Refining a minibinder against a cyanobacterial MerR family regulator

The target was a MerR family DNA-binding transcriptional regulator from Cyanophyceae, possibly a single domain of it: MLLQEKTKQIGTVASLSGVPIKTIRYYEELGLLKASGRTEGGFRLFESDVLSRLHFIKRSQSLGLSLLEIKEFLDVHDQGDLPCEHIKVKLYHVREITYD

The starting design was a minibinder of 66 residues: QSREERLRERLKKLPPDERRILVNFVGYQRTFPPSPEQKREADELFEILAEVDPKAVEAVEFYPRR

The site was largely helical. It combined a hydrophobic surface, formed by target Phe56, Leu63, Leu65, Phe73 and Leu74, with polar residues such as Ser52, Arg53, Ser60 and His77, and a loop running through Gly80 to Cys84. None of these binders was made or assayed, so all structures and outcomes are computed predictions. Each step mutated the template, meaning the best binder so far, and was judged against it.

The first step was Tyr28Lys + Leu49Ile. Tyr28, in binder helix 2, lay against target Ser52, Arg53, Phe56, Leu74 and His77, while Leu49 had no lasting contact. The variant was a much poorer predicted binder and could not be placed reliably on the target. Trading an aromatic ring for a positive charge beside target Arg53 was the likelier cause, although the mutations were not separated.

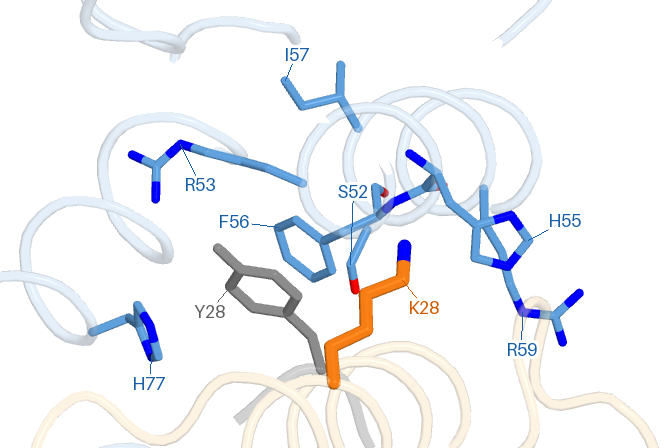
Tyr28Lys overlaid on the template's pose near target Arg53, Phe56 and His77, with the old side chain gray, the new one orange and target residues blue. These views use one predicted model apiece and draw its polar contacts as dashes; the text counts only contacts that most of the models share.

Leu14Ile + Tyr28Arg replaced the same ring, along with a loop leucine that had no regular partner. The pair was expected to reduce affinity greatly, and again no trustworthy binding mode emerged. Arginine's flat guanidinium group can stack on rings, but its charge probably suited this partly hydrophobic, partly basic patch no better than lysine's.

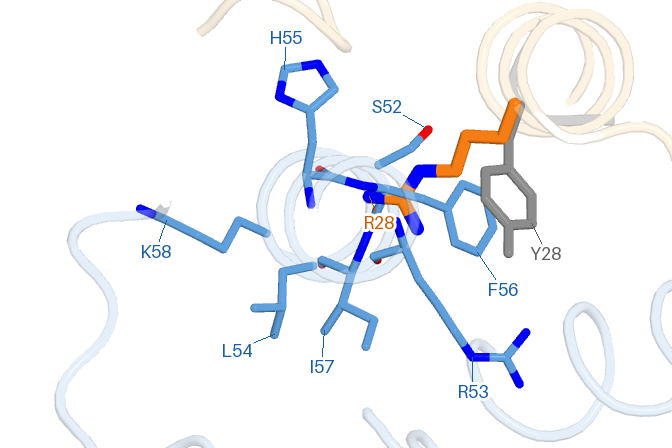
Tyr28Arg overlaid on the template's pose near target Ser52, Arg53 and Phe56.

Glu9Met + Leu14Val changed residues in helix 1 and the following loop, neither in steady contact with the target. Predicted binding was essentially unchanged, and the template stayed. Val14 reached target Val94, and binder Glu41 met target Cys84, but these additions apparently counted for little.

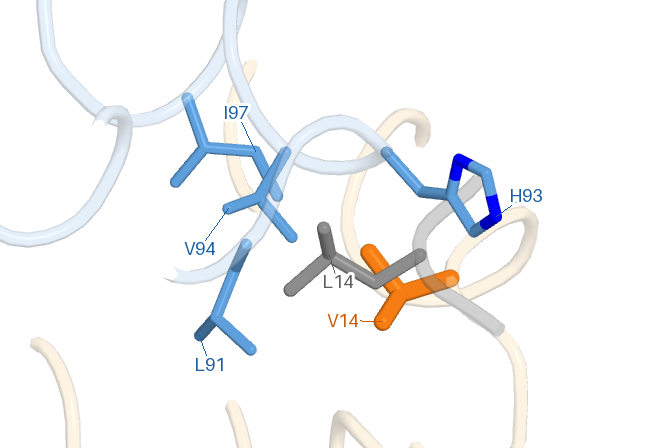
Leu14Val with target Leu91, His93, Val94 and Ile97.

Next came Pro34Lys + Arg66Gln. Pro34, in the loop after helix 2, rested on target His77 and Gly80, whereas the terminal Arg66 was unengaged. This was a better predicted binder and became the template. Lys34 lay along target His77 and Asp78, and Gln66 grazed target Lys8, Ser48 and Leu51. Binder Gln38 also gained hydrogen bonds to the backbone and side chain of target His77, and binder Leu45 met target Cys84. A more flexible loop with a positive charge near Asp78 may have seated helix 3 better, though neither mutation was tried alone.

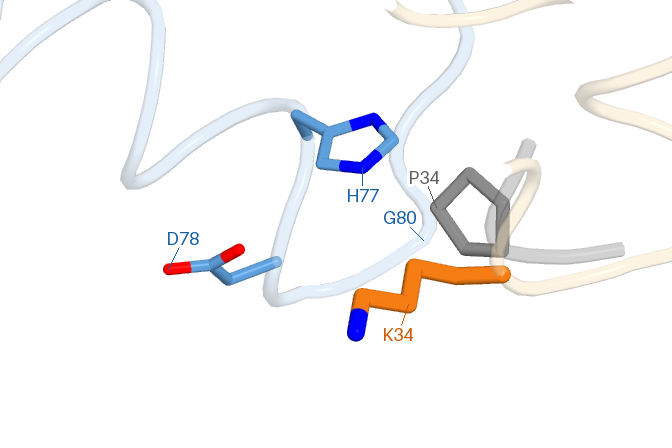
Pro34Lys with target His77, Asp78 and Gly80.

In Leu14Phe + Val26Ser + Gln38His, the most connected residue was Gln38, which hydrogen-bonded to target His77 and the Asp81 backbone and touched Gly80. Val26 only brushed target Pro83, and Leu14 had no steady partner. The combination was expected to reduce affinity. His38 touched target His77 and Leu82 without those hydrogen bonds, Phe14 reached target Arg95, and Ser26 was out of contact. Binder Tyr28 also lost a hydrogen bond to target Arg53, and binder Leu45 left target Pro83 and Cys84. Losing the glutamine's bonds plausibly loosened the surrounding interface.

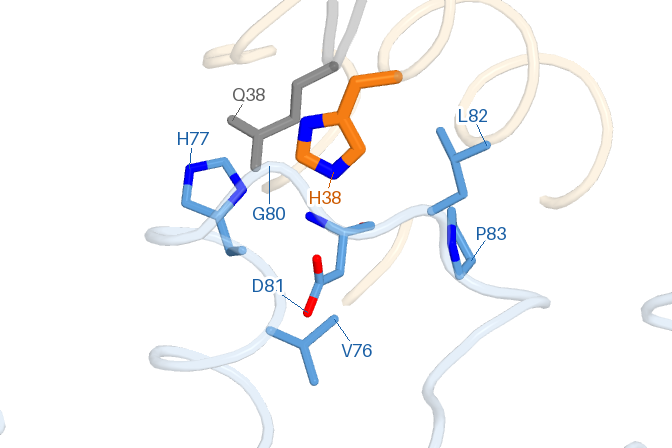
Gln38His with target His77, Gly80, Asp81 and Leu82.

Leu7Tyr + Phe32Asn + Gln38Asn shortened that glutamine and also replaced Leu7, which touched target Cys84, and Phe32, which covered target Ser48, Asp49 and Ser52. The result was a poorer predicted binder. Tyr7 only skimmed Cys84, while Asn32 hydrogen-bonded to Ser52 and kept a backbone bond to target His77. Asn38 merely grazed the target loop from Gly80 to Pro83, suggesting that an amide one methylene shorter could not reach the glutamine's partners.

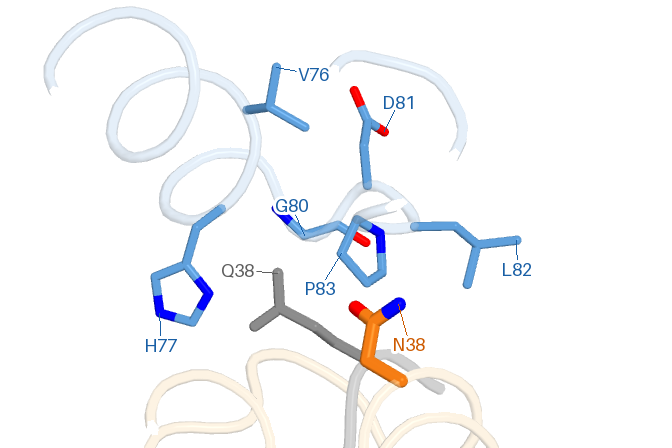
Gln38Asn with target His77 and Gly80 through Pro83.

Tyr28Trp enlarged a ring that, in this template, hydrogen-bonded to target Asp49 and Arg53 and lay against Ser52, Arg53, Phe56 and His77. It was an equivalent predicted binder and was not adopted. Trp28 hydrogen-bonded to target Ser52 and contacted Arg53, Phe56, Leu74 and His77, although some neighboring contacts lapsed, including the bond from binder Gln38 to the His77 side chain. Set beside the lysine and arginine variants, this suggested that aromatic character mattered more than the tyrosine hydroxyl.

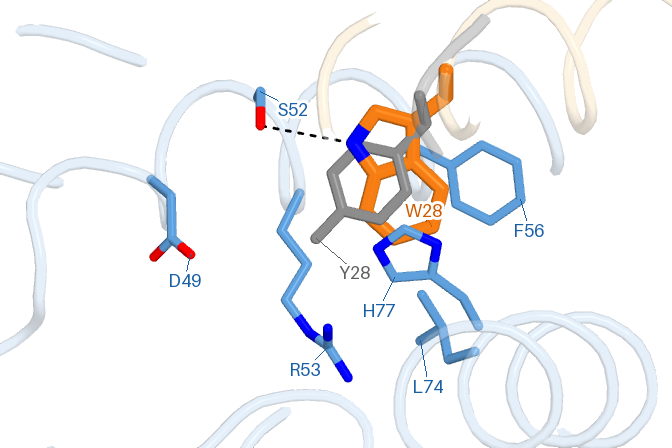
Tyr28Trp with target Ser52, Arg53, Phe56, Leu74 and His77.

Asn24Gln lengthened a helix 2 residue that hydrogen-bonded to target Ser60 amid Phe56, Arg59 and Leu63. The mutation was expected to reduce affinity. Gln24 still touched Phe56 and Arg59 but lost both Ser60 and Leu63. The functional group was the same, so the extra methylene probably carried the amide out of position.

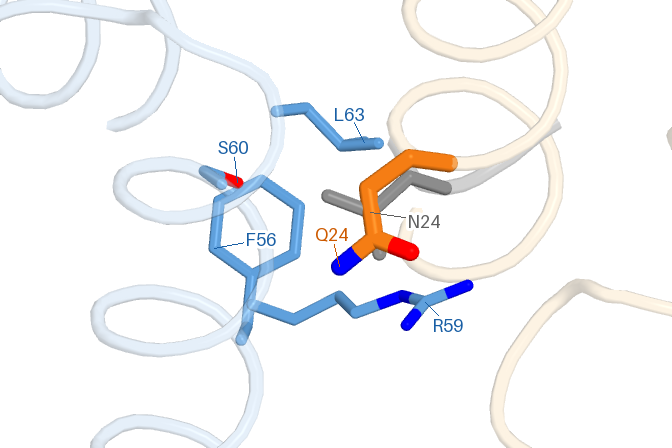
Asn24Gln with target Phe56, Arg59, Ser60 and Leu63.

Arg3Ile + Pro33Ile + Glu41Leu followed. Arg3 and Pro33 had glancing contacts with target Cys84 and His77, respectively, while Glu41, in helix 3, lay across target Leu82, Pro83 and Cys84. The variant was a far poorer predicted binder. It shifted on the target, and none of the new side chains found a steady partner. Leucine might have seemed a natural match for that nonpolar loop, but the added hydrophobic surface went unused. Which mutation caused the shift was unclear.

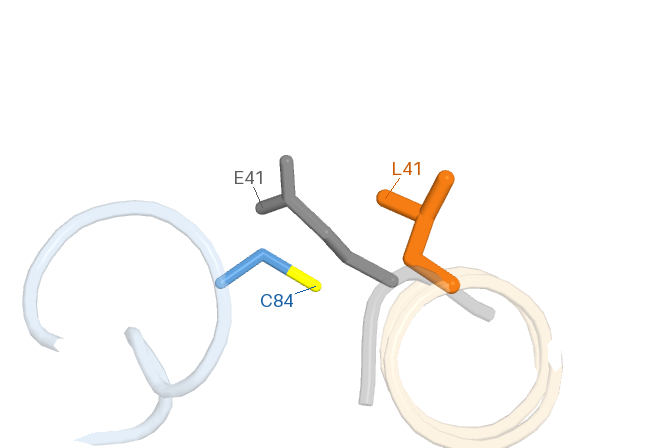
Glu41Leu near target Cys84, with the template overlaid on the variant's pose.

Glu18Ile + Val60His + Glu61Gln altered a helix 2 contact with target Leu91 and marginal helix 4 contacts with target Arg59 and His55. Expected affinity stayed about level, so the template was retained. Ile18 touched target Arg95 as well as Leu91. Target Arg59 gained a backbone hydrogen bond from Gln61 and a contact with binder Tyr63, while His60 only skimmed it. These extra contacts brought no evident benefit.

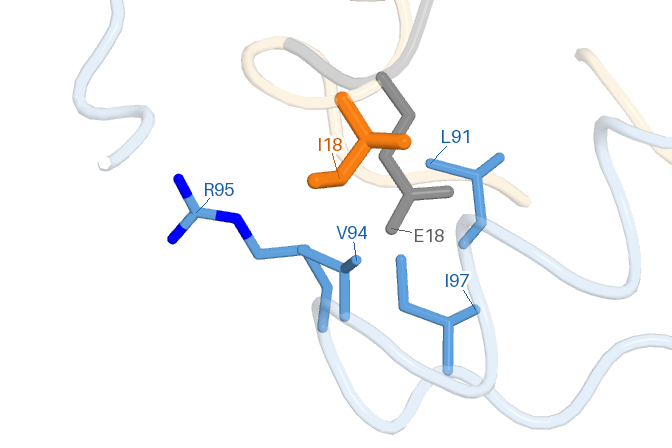
Glu18Ile with target Leu91, Val94, Arg95 and Ile97.

Arg10Met removed a charge from helix 1. Arg10 had formed a salt bridge with target Asp100 in the starting design, but now only brushed target Lys88. The mutation was predicted to be neutral and was not kept. Met10 made no lasting contact, although binder Leu45 picked up target Ile87. In this pose, the arginine apparently contributed little.

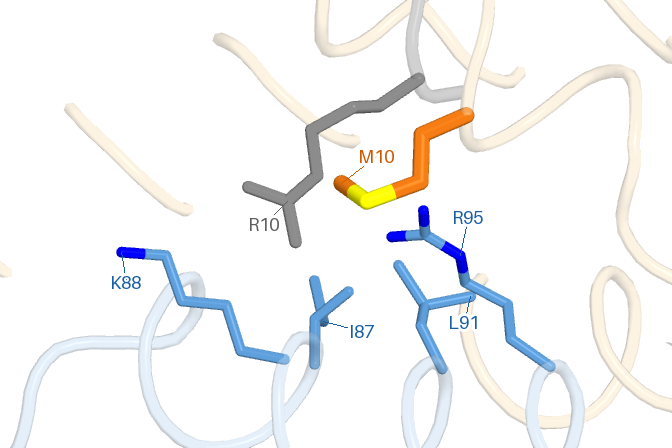
Arg10Met with target Ile87, Lys88, Leu91 and Arg95.

The next step was Phe32Asn + Leu45Trp + Tyr63Leu. Phe32 covered target Ser48, Asp49 and Ser52, Leu45 touched target Pro83 and Cys84, and Tyr63 lay against target Ser52, His55 and Phe56. The combination was expected to enhance affinity and became the template. The binder settled into a shifted pose, with Asn32 hydrogen-bonded to Ser52 and its backbone still bonded to target His77. Trp45 rested on Cys84, and binder Leu63 had no steady contact. Because Phe32Asn had also appeared in a poorer predicted binder, its new bond was no guarantee of improvement, and the gain could be assigned only to the whole set.

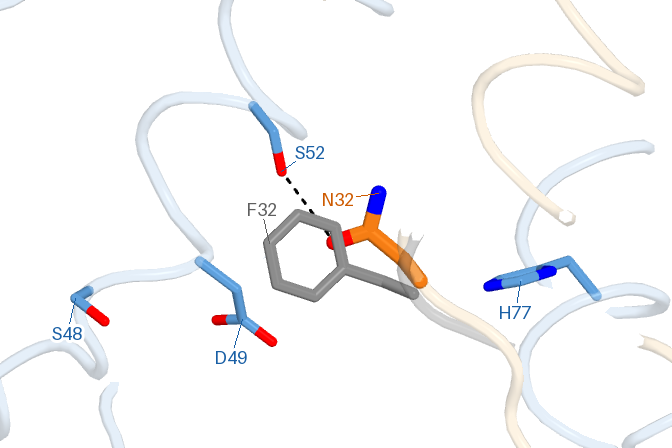
Phe32Asn with target Ser48, Asp49, Ser52 and His77.

Asp17Glu extended a helix 2 side chain that formed a salt bridge with target Arg95. The variant was a better predicted binder and was carried forward as the template. Yet Glu17 lost the salt bridge and found no regular partner, so its contacts did not explain the gain.

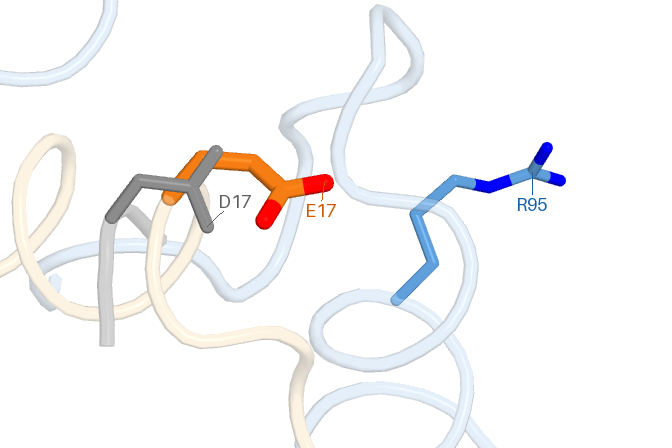
Asp17Glu with target Arg95.

Gln38Thr + Glu41Ile + Glu61Gln replaced the glutamine bonded to target His77 and Asp81, the glutamate beside target Leu82, and a residue grazing target Arg59. Together they were expected to reduce affinity sharply, and the complex could not be modelled with confidence. Glu61Gln had been tolerated in an earlier combination, which pointed toward the helix 3 mutations. Threonine probably lacked the reach of glutamine, and β-branched residues such as threonine and isoleucine may also have strained the helix.

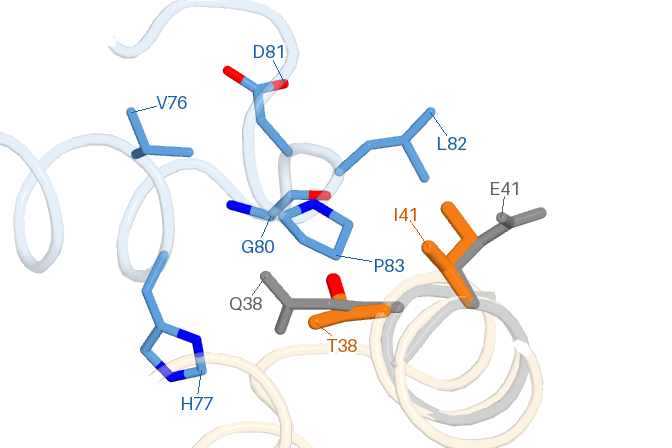
Gln38Thr + Glu41Ile overlaid on the template's pose near target His77, Asp81 and Leu82.

In Leu7Pro + Ile21Trp + Glu41Asp, the original Ile21 nestled among target Leu65, Phe73 and Leu91, while Leu7 skimmed target Ile97 and Glu41 touched target Leu82. This was a much poorer predicted binder. The pose moved, and Trp21 contacted target Leu63 and Leu65, bonding to the Leu63 backbone but leaving Phe73 and Leu91. Asp41 met target Pro83 and bonded to the Cys84 backbone, while binder Gln38 lost its bond to the target His77 side chain. Tryptophan may have been too bulky for the hydrophobic patch, and proline could also have disrupted helix 1.

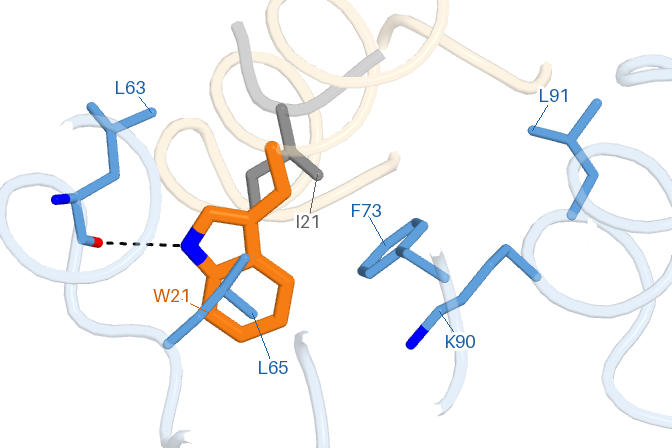
Ile21Trp with target Leu63, Leu65, Phe73 and Leu91.

Arg10Lys + Leu11Arg changed neighbors in helix 1. By now Arg10 leaned on target Ile97, which Leu11 also touched lightly. The pair was expected to reduce affinity substantially. Neither new residue held a contact, the binder shifted, and its Ile21 parted from target Leu91. Either losing the arginine's packing or putting a charge in place of a possibly structural leucine could have been responsible.

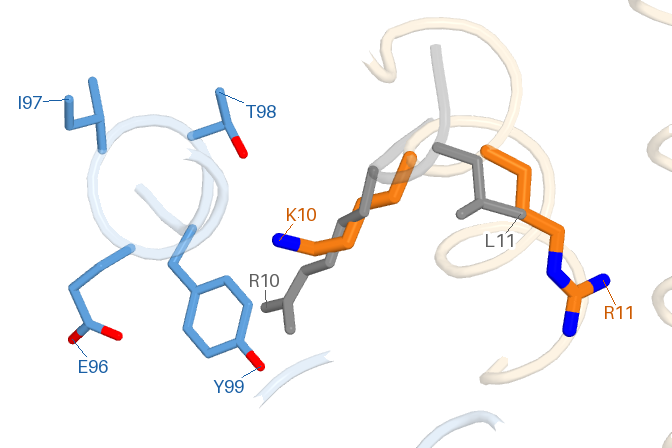
Arg10Lys + Leu11Arg with target Glu96, Ile97, Thr98 and Tyr99.

Arg10Ile changed only the arginine lying against target Ile97. It gave a far poorer predicted binder, with no dependable placement on the target. A short, branched side chain may have been unable to reproduce the arginine's reach. Methionine had been tolerated here, but it is longer and unbranched, and it was tried on an earlier template in which Arg10 hardly engaged the target.

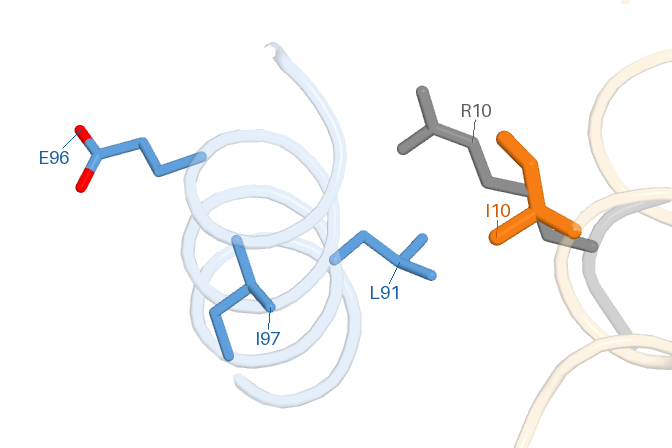
Arg10Ile with target Leu91, Glu96 and Ile97.

The best design was therefore the template carrying Asp17Glu + Phe32Asn + Pro34Lys + Leu45Trp + Tyr63Leu + Arg66Gln. It was a far better predicted binder than the starting design, and its interface was modelled with confidence. Its sequence was: QSREERLRERLKKLPPEERRILVNFVGYQRTNPKSPEQKREADEWFEILAEVDPKAVEAVEFLPRQ

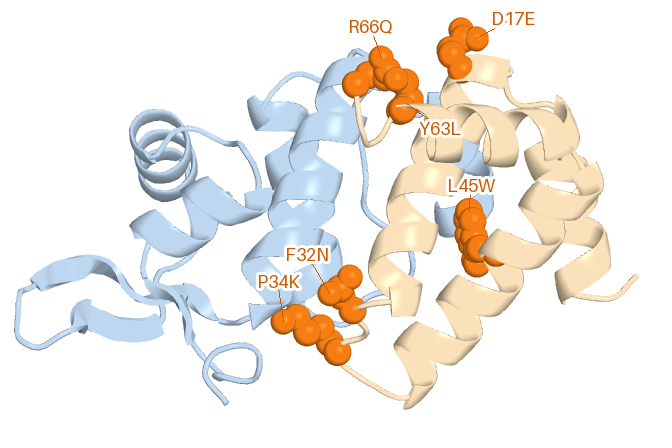
The final complex, with the target pale blue, the binder pale orange and the side chains that differ from the start as orange spheres.

The predictions favored a binder whose helix 2 covered the target's hydrophobic surface. That meant a medium-sized aliphatic residue at position 21 against target Leu65, Phe73 and Leu91, a short amide at 24 for target Ser60, and an aromatic ring at 28 among target Arg53, Phe56 and His77. Binder Phe25, never varied, added packing against target Phe56 and Phe73. In helix 3, they favored glutamine at 38, long enough to bond to target His77 and Asp81, and glutamate at 41 beside target Leu82, although both were varied only in combinations. The final pose also called for keeping Arg10 against target Ile97.

Around this core, the favored design placed Asn32 at target Ser52, Lys34 beside target Asp78, Trp45 on target Pro83 and Cys84, and its own Leu63 against target Arg59, Ser62 and Leu63, all adopted in groups. Glutamate was preferred to aspartate at 17 for no visible reason. The predictions argued against positive charge at 28, extra length at 24 and isoleucine at 10 and, less directly, against great bulk at 21, shorter side chains at 38, aliphatic residues at 41 and proline in helix 1.